# Reading an antibody interface, one mutation at a time

The starting design is an antibody Fv that sits with its heavy loops against a largely hydrophobic surface and its light loops across a charged one. Its target is a bacterial polymerase beta nucleotidyltransferase domain-containing protein, possibly just one domain of it. Every structure and outcome here comes from computer prediction, and none was measured at the bench.

Target: MTHLDKEAIKKDVVRCLAGAKEIRRIVVFGSFLTADAPNDIDVAVFQESKAPYLELAMKYRKMLRPVYRKIAVDVIPVRPEPEQTSFLGEIEAGEVVYER

Starting design: VH: QVQLVQSGAEVKKPGSSVKVSCKASGYTSIFTLFNWVRQAPGQGLEWMGWIFLASGETYYNPKFKGRVTITADKSTSTAYMELSSLRSEDTAVYYCARGLFPGRLDYWGQGTTVTVSS VL: DIVMTQSPDSLAVSLGERATINCRSSQSLLELDGIMFLEWYQQKPGQPPKLLIYKVSRRASGVPDRFSGSGSGTDFTLTISSLQAEDVAVYYCFHNPLVNNTFGGGTKVEIK

Computed backbone of the complex, before any changes:
């Protein structure tokens, strides 16, 4: 088993998404943070685009392609403004890896 | 733990509509897709479409061509699927399914049997 | 549209032996981003389907090690290394890229 460098992977996520000007915050969450050998990395991308969900999901999947070579990536585009959903629990428990 | 609980069995006449509900319990995240999948007796699984709860955005299998409407209520974490202009070949078990993330169906409801008969 | 074709339609395997189920797509599943969204589901009689494998080869949580997935491009395989009685089910491959999602026709696995 190749040693998985979690810090390098988190850095790669940020670097790969750097070109998307709409992004305000990137949060890594889920089992990647807690497992010794995680199967995937779960990434919430807080962004201010008015584009539809499917378009943003496909865009970010494409940008994260270099990370996929190391670990499976699941990406969720999220609007940063609170539509008052009381439940961002897993994401709120995650690690902010980028914020502006 | 997440459970998906669906509405009860339906018996419908041809030409009518059916609306099936799917309530998620044990979580309240709006950042998930609710998928609908059906299975006719003795047949395989057929994907019908999804709704993204947070935005209300939907995507449909073109096979159903406007006969399916998927909606949701964010406040109750409930998705709905309505199938119109029912035919006998629409007799099936209808499942809702979701994952914590788009693109995986980790959790499935118990299924709702819809029988279309004269 | 991509067609997912499974083979065989049914398979009889002795307890403890290997079961191999094939899924073939009409087009390569390799996305421009390098991801393949190929999943395997198990459905036992009278139950909803259960996710076994996602992204070709990744086991879902709680799935026994005897289940493995492999493949690339157009040809994919689910392998049960040592069939157990509780593995009697219908197995489906599923192409799930969020757009035009498509199930294969299913493969019924029985004990010989």
């Amino acid at each position: 088993m190749t040693h998985l460098d979690k810090e390098a992977i988190k850095k790669d996520v940020v670097r790969c998404l750097a070109g998307a000007k709409e992004i305000r915050r990137i949060v890594v969450f889920g089992s990647f943070l807690t497992a010794d050998a995680p199967n995937d990395i779960d990434v919430a991308v807080f962004q201010e685009s008015k584009a539809p969900y499917l378009e943003l999901a496909m865009k970010y999947r494409k940008m994260l392609r270099p990370v996929y070579r190391k670990i499976a990536v699941d990406v969720i585009p999220v609007r940063p403004e609170p539509e008052q959903t009381s439940f961002l629990g897993e994401i709120e428990a995650g690690e902010v890896v980028y914020e502006r | 733990q997440v459970q998906l609980v669906q509405s009860g069995a339906e018996v419908k006449k041809p030409g009518s509509s059916v609306k099936v509900s799917c309530k998620a319990s044990g979580y309240t995240s709006i950042f998930t897709l609710f998928n609908w999948v059906r299975q006719a007796p003795g047949q395989g699984l057929e994907w019908m479409g999804w709704i993204f709860l947070a935005s209300g955005e939907t995507y449909y299998n073109p096979k159903f061509k406007g006969r399916v409407t998927i909606t949701a209520d964010k406040s109750t974490s409930t998705a709905y699927m309505e199938l119109s202009s029912l035919r006998s070949e629409d007799t099936a078990v209808y499942y809702c399914a979701r994952g914590l993330f788009p693109g995986r169906l980790d959790y499935w409801g118990q299924g709702t049997t819809v029988t279309v008969s004269s | 549209d991509i067609v997912m074709t499974q083979s065989p339609d049914s398979l009889a395997v002795s307890l403890g032996e290997r079961a191999t189920i094939n899924c073939r797509s009409s087009q390569s599943l390799l996305e421009l981003d390098g991801i393949m969204f190929l999943e395997w589901y198990q459905q036992k009689p009278g139950q909803p389907p259960k996710l076994l494998i996602y992204k070709v080869s990744r086991r879902a949580s709680g799935v026994p090690d005897r289940f493995s997935g492999s493949g690339s491009g157009t040809d994919f395989t689910l392998t049960i290394s040592s069939l157990q009685a509780e593995d009697v089910a219908v197995y489906y491959c599923f192409h799930n890229p969020l757009v035009n999602n498509t199930f294969g026709g299913g493969t019924k696995v029985e004990i010989k």

Numbering runs sequentially along each chain, without an antibody numbering scheme. Heavy CDR-H2 meets target P52, Y53 and L54, while CDR-H1 lies near target V78 and L88. CDR-H3 reaches target F29 and I76 and shares an acidic patch, target D40, D42 and D74, with light CDR-L2. The other light loops follow the target helix bearing R61, R65 and Y68. Each trial mutates the working design, the best so far, and is compared with it.

## The helical face and the acidic patch

Heavy E57, in CDR-H2, rests against target P52 and Y53 and hydrogen-bonds to the backbone of Y53. How would affinity compare after E57V? It is predicted to be lower. The variant cannot be placed reliably on the target, but valine has no side-chain oxygen to accept that hydrogen bond, a likely cause.

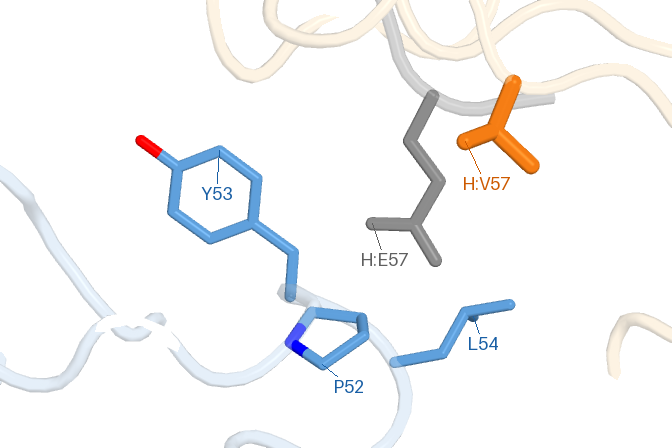
Heavy E57V beside target P52, Y53 and L54, with the old side chain gray, the new one orange and target residues blue. Dashes in these pictures mark polar contacts in a single prediction; the text goes by what most predictions agree on, which may be fewer bonds.

Light I35, in CDR-L1, leans on target Y68. Does I35R make the binder less effective? Yes, by prediction, and no dependable binding arrangement emerges. A long, positive side chain probably suits this spot poorly, since the target helix already carries R61, K62 and R65.

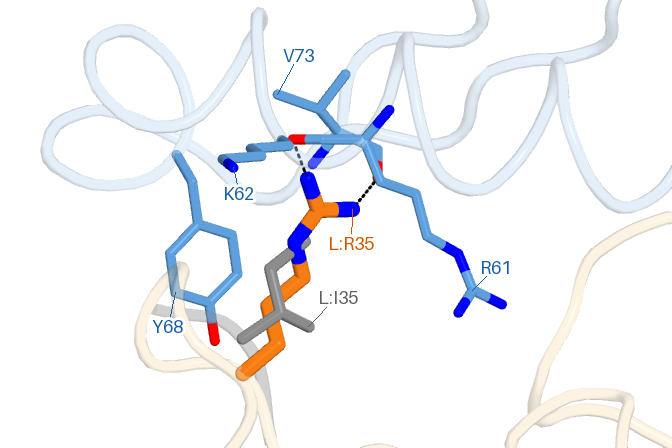
Light I35R with target R61, K62, Y68 and V73.

Light Y54, a framework residue, hydrogen-bonds to target D40. Would you call Y54N affinity-enhancing, reducing or neutral? The prediction is affinity-reducing. The complex is too uncertain to read, though asparagine may lack the reach and bulk that the ring supplies.

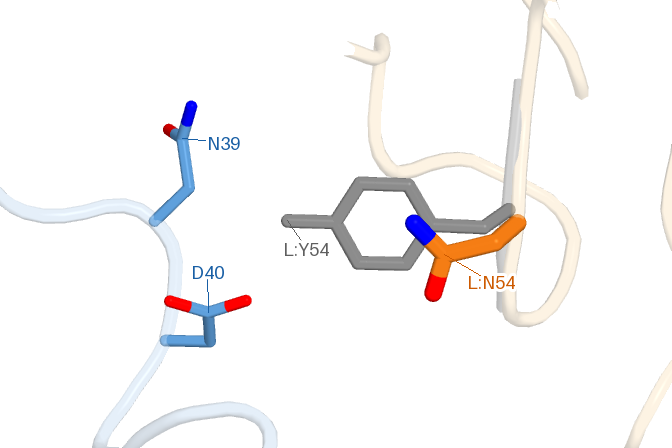
Light Y54N near target N39 and D40.

Light L32, in CDR-L1, hydrogen-bonds through its backbone to target R65. Would L32Y leave binding unaffected? Essentially yes, according to the modelling. The tyrosine keeps that bond, adds one to the backbone of target M58 and lies against target K62. However, light P97 loses its backbone bond to target R61, and light V99 leaves target M58. Gains and losses may cancel, and the leucine stays.

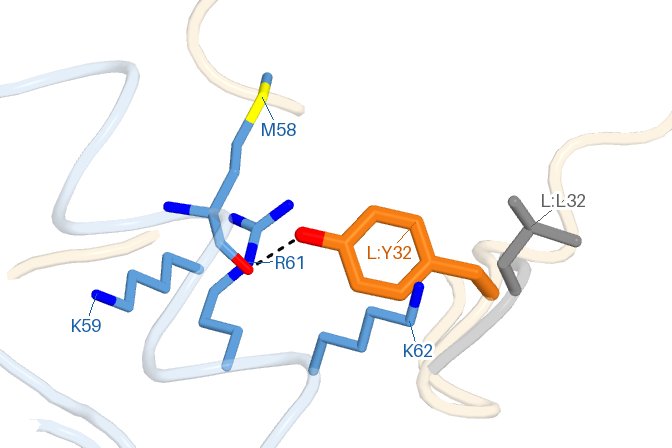
Light L32Y with target M58, K59, R61 and K62.

Heavy R104, in CDR-H3, forms salt bridges with target D40 and D74. Would R104H compromise the binder's hold? The prediction says it would, and the variant finds no convincing position. Histidine is shorter and mostly uncharged at neutral pH, so it probably complements the acidic patch less well.

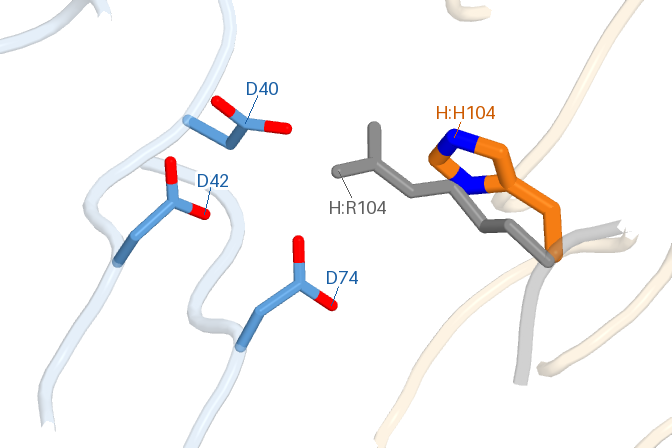
Heavy R104H, with the variant laid onto the earlier design's pose, near target D40, D42 and D74.

## Against the target's tyrosines

The working design is still the starting one, with light I35 against target Y68. How would a version with I35P compare? Its predicted affinity is higher, and it becomes the working design. Proline touches the same tyrosine, so the contacts alone do not explain the gain. Unlike arginine, it is compact and nonpolar, and it may also steady the loop.

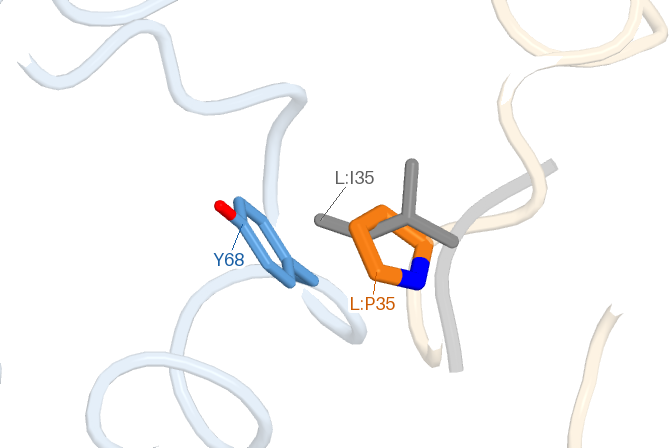
Light I35P beside target Y68.

Heavy F52, in CDR-H2, lies against target Y53. Does F52Y make binding less effective? No, it is predicted to be more effective, and the mutation is carried forward. The ring still meets target Y53. Elsewhere, heavy F31 gains contact with target R79, and heavy P102 with target Y53. Light R58 shifts from target A72 to D40, while light Y54 loses its bond to D40, which suggests that bond is dispensable. The added hydroxyl has no evident partner, so the benefit may come from a small resettling of the interface.

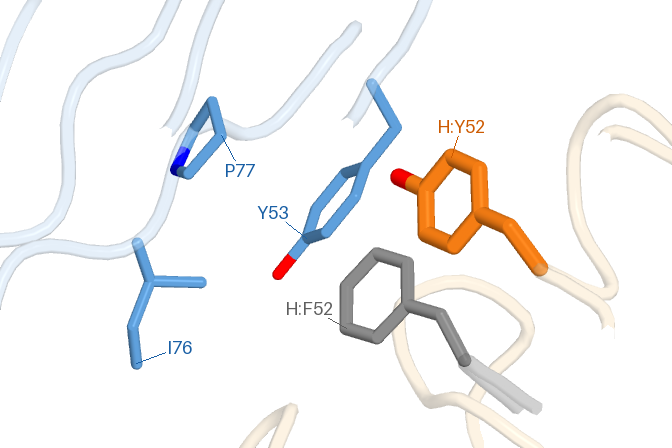
Heavy F52Y with target Y53, I76 and P77.

## The heavy loops and the target's central strands and adjoining loop

Heavy I30, in CDR-H1, now touches target E81 and Q84. Is I30S enhancing, reducing or neutral for affinity? It is predicted to be neutral and is not kept. Serine makes no lasting contact, and heavy F31 loses touch with target R79 and Q84. These peripheral contacts seem to contribute little.

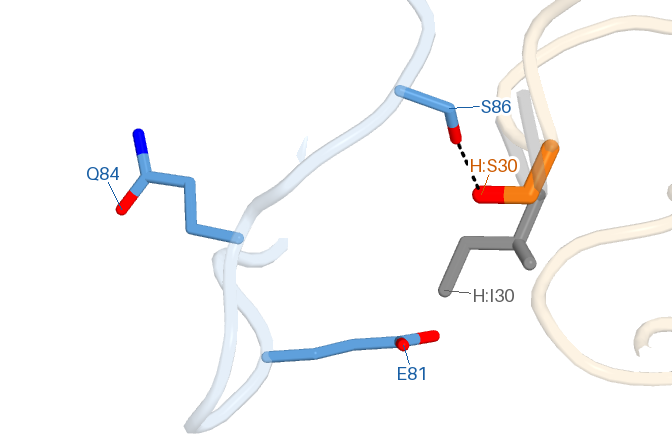
Heavy I30S near target E81, Q84 and S86.

Heavy F101, in CDR-H3, nestles against target F29 and I76. Would binding be unaffected by F101D? No, it is expected to drop. The aspartate gives up that packing and sits close to target D42 and D74, while heavy F31 trades target Q84 for L88. Losing a hydrophobic ring and bringing negative charges together probably both hurt.

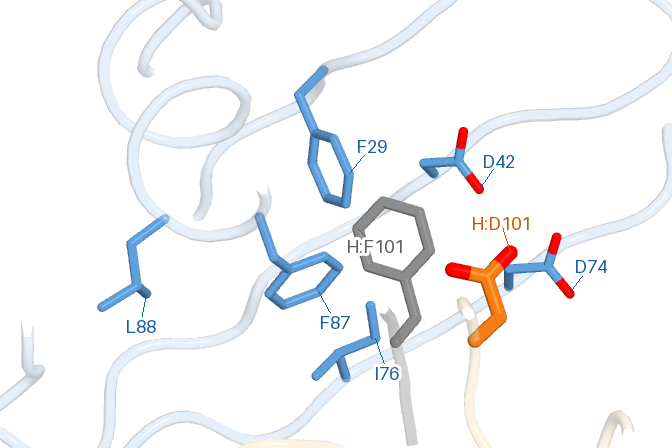
Heavy F101D among target F29, D42, D74, I76, F87 and L88.

Heavy F31, in CDR-H1, contacts target V78, R79, Q84 and F87. Would F31E loosen the hold? Probably not, as the predicted hold stays about the same. Glutamate still touches target V78, R79 and F87 and hydrogen-bonds to the backbone of R79, but it also approaches the negative target E81. The new bond may offset the repulsion and the lost ring. The working design keeps its phenylalanine.

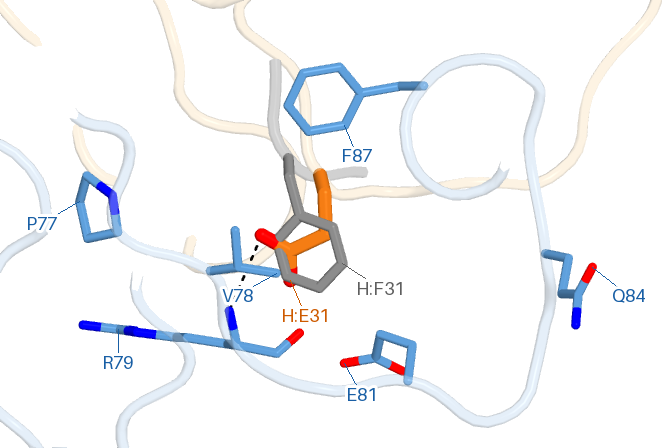
Heavy F31E with target P77, V78, R79, E81, Q84 and F87.

Heavy S29, also in CDR-H1, only grazes target Q84 and L88. What would S29T do to affinity? The computed affinity is roughly unchanged, so the serine stays. Threonine merely brushes target F87 and L88, and an extra methyl group probably matters little at that distance.

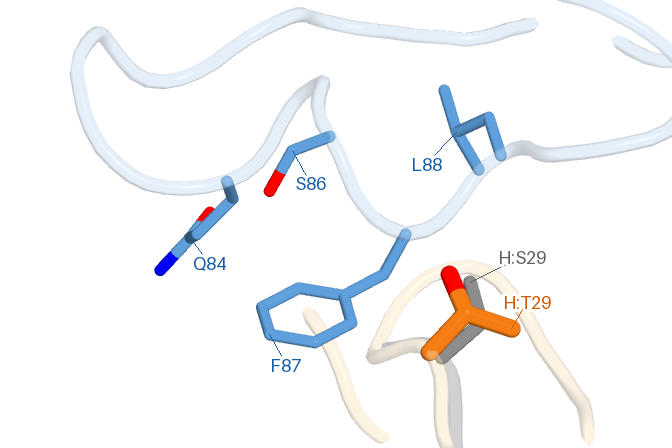
Heavy S29T near target Q84, S86, F87 and L88.

## The heavy loops around target Y53 and E81

Heavy L33, in CDR-H1, sits against target Y53. Does L33T make the binder less effective? Yes, predicted binding weakens. Threonine holds no stable contact with the target. Heavy P102 also loses target Y53, and heavy F31 loses target R79 and Q84. The longer, nonpolar leucine probably supports the packing of its neighbours as well as its own.

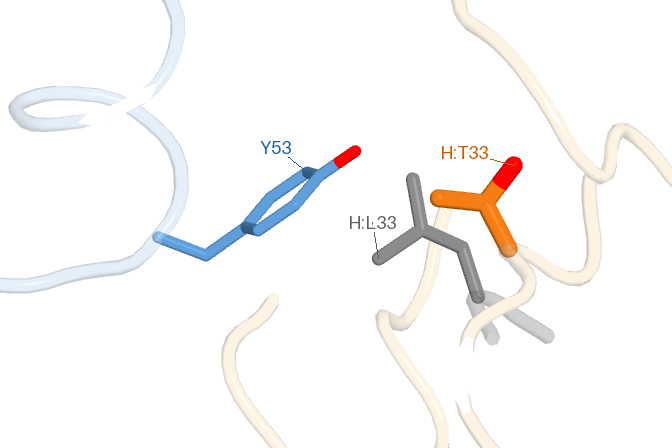
Heavy L33T beside target Y53.

Heavy P102, in CDR-H3, fits against target Y53 and I76. Would P102I enhance affinity, reduce it or do neither? It is predicted to reduce it. Isoleucine reaches the same partners, while heavy F31 exchanges target R79 and Q84 for L88. The local contacts do not account for the drop, but proline's compact ring or constrained backbone may matter.

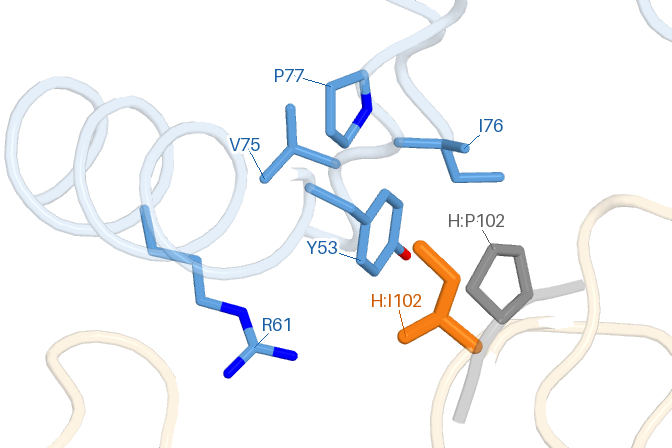
Heavy P102I with target Y53, R61, V75, I76 and P77.

Back in CDR-H1, heavy I30 touches target E81 and Q84. Would I30Y leave binding as it is? Yes, the prediction is essentially unchanged, and the mutation is set aside. Tyrosine keeps only target Q84, heavy F31 loses target R79, and light E31 gains a backbone hydrogen bond to target R65. With both serine and tyrosine tolerated, this position appears indifferent to size.

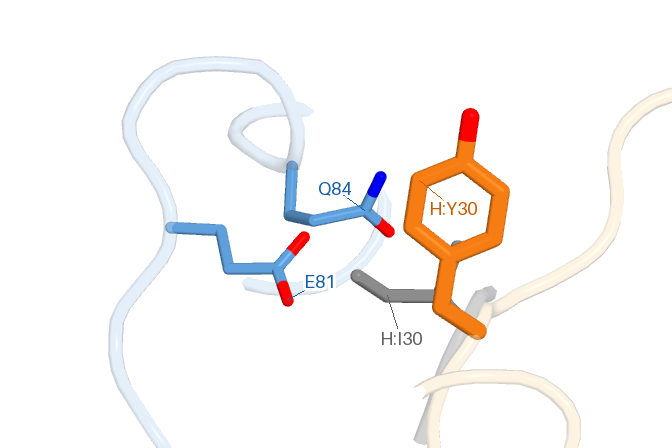
Heavy I30Y beside target E81 and Q84.

Heavy P102 remains against target Y53 and I76. Would P102M compromise the hold? Yes, the modelled hold is weaker. Methionine leaves those partners and only skims target R61, D74 and V75. Taken with the isoleucine result, this suggests that the site depends on proline's shape and that being hydrophobic is not enough.

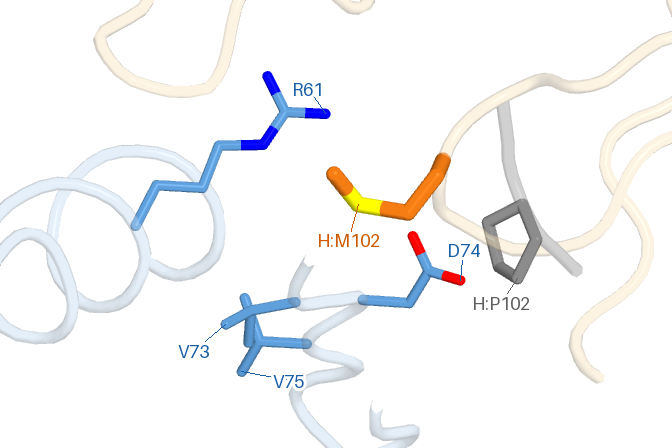
Heavy P102M, with the old binder laid onto the new pose, near target R61, V73, D74 and V75.

Heavy E57 touches target P52 and Y53 and now hydrogen-bonds to the backbones of target Y53 and L54. How would affinity compare with E57R? It is predicted to be far lower, with no trustworthy placement on the target. These residues begin a helix, where free backbone NH groups typically welcome a carboxylate. Neither valine nor arginine can accept their bonds, and arginine's positive charge may also oppose the helix end.

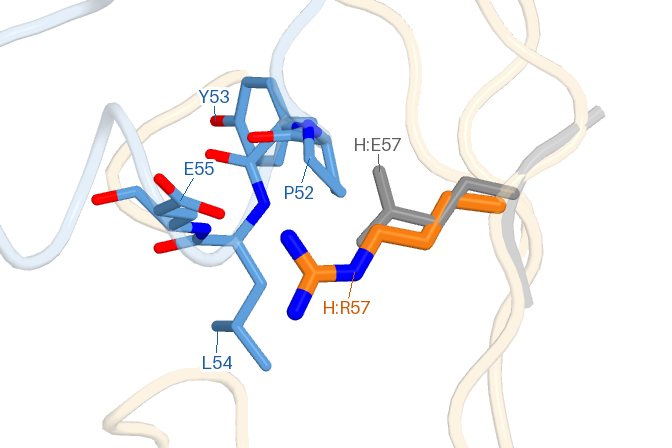
Heavy E57R, with the variant laid onto the earlier design's pose, near target P52, Y53, L54 and E55.

Heavy F31 still contacts target V78, R79, Q84 and F87. Does F31Y make the binder less effective? No, predicted binding improves, and the mutation is kept. Tyrosine gives up target R79 and Q84, holds on to V78 and F87, and hydrogen-bonds to the backbone of target E81. Light R58 also gains a hydrogen bond to target S31. Like glutamate, tyrosine finds a backbone partner, but it keeps the ring and brings no negative charge, which may explain its advantage.

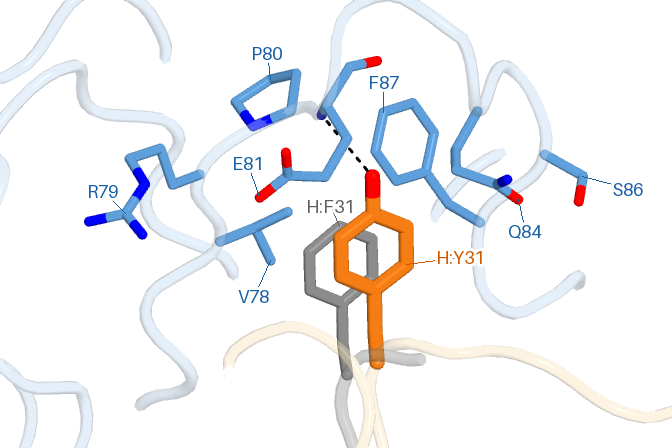
Heavy F31Y with target V78, R79, P80, E81, Q84, S86 and F87.

## The whole interface

The best design carries light I35P, heavy F52Y and heavy F31Y. It is predicted to bind far better than the starting design, though its modelled interface is only moderately certain.

Final design: VH: QVQLVQSGAEVKKPGSSVKVSCKASGYTSIYTLFNWVRQAPGQGLEWMGWIYLASGETYYNPKFKGRVTITADKSTSTAYMELSSLRSEDTAVYYCARGLFPGRLDYWGQGTTVTVSS VL: DIVMTQSPDSLAVSLGERATINCRSSQSLLELDGPMFLEWYQQKPGQPPKLLIYKVSRRASGVPDRFSGSGSGTDFTLTISSLQAEDVAVYYCFHNPLVNNTFGGGTKVEIK

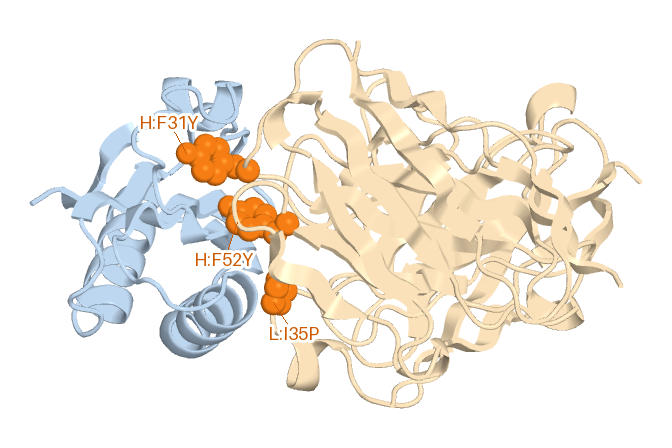
The final complex, with the target pale blue, the binder pale orange and the side chains that differ from the start as orange spheres.

Around target Y53 and L54, the predictions favor glutamate at heavy 57 to accept backbone hydrogen bonds, tyrosine at heavy 52, leucine at heavy 33 and proline at heavy 102. Heavy W50 and Y59 and light L98 and V99 also cover target L54, though they were never varied. Target F29 and I76 suit an aromatic ring at heavy 101. Target V78 and F87 suit a ring at heavy 31 that can also bond to the nearby backbone, and target Y68 suits a compact proline at light 35.

The acidic patch appears to want positive partners, which light K55 and R58 supply in the final model. Heavy R104 and light Y54 are worth keeping because their replacements fared worse, although their original bonds are not seen in that model. Heavy 29, heavy 30 and light 32 tolerated the changes tried without gaining from them.

The predictions argue against acid at heavy 101, arginine at light 35, larger hydrophobic residues at heavy 102 and threonine at heavy 33. They argue most strongly against reversing the charge at heavy 57.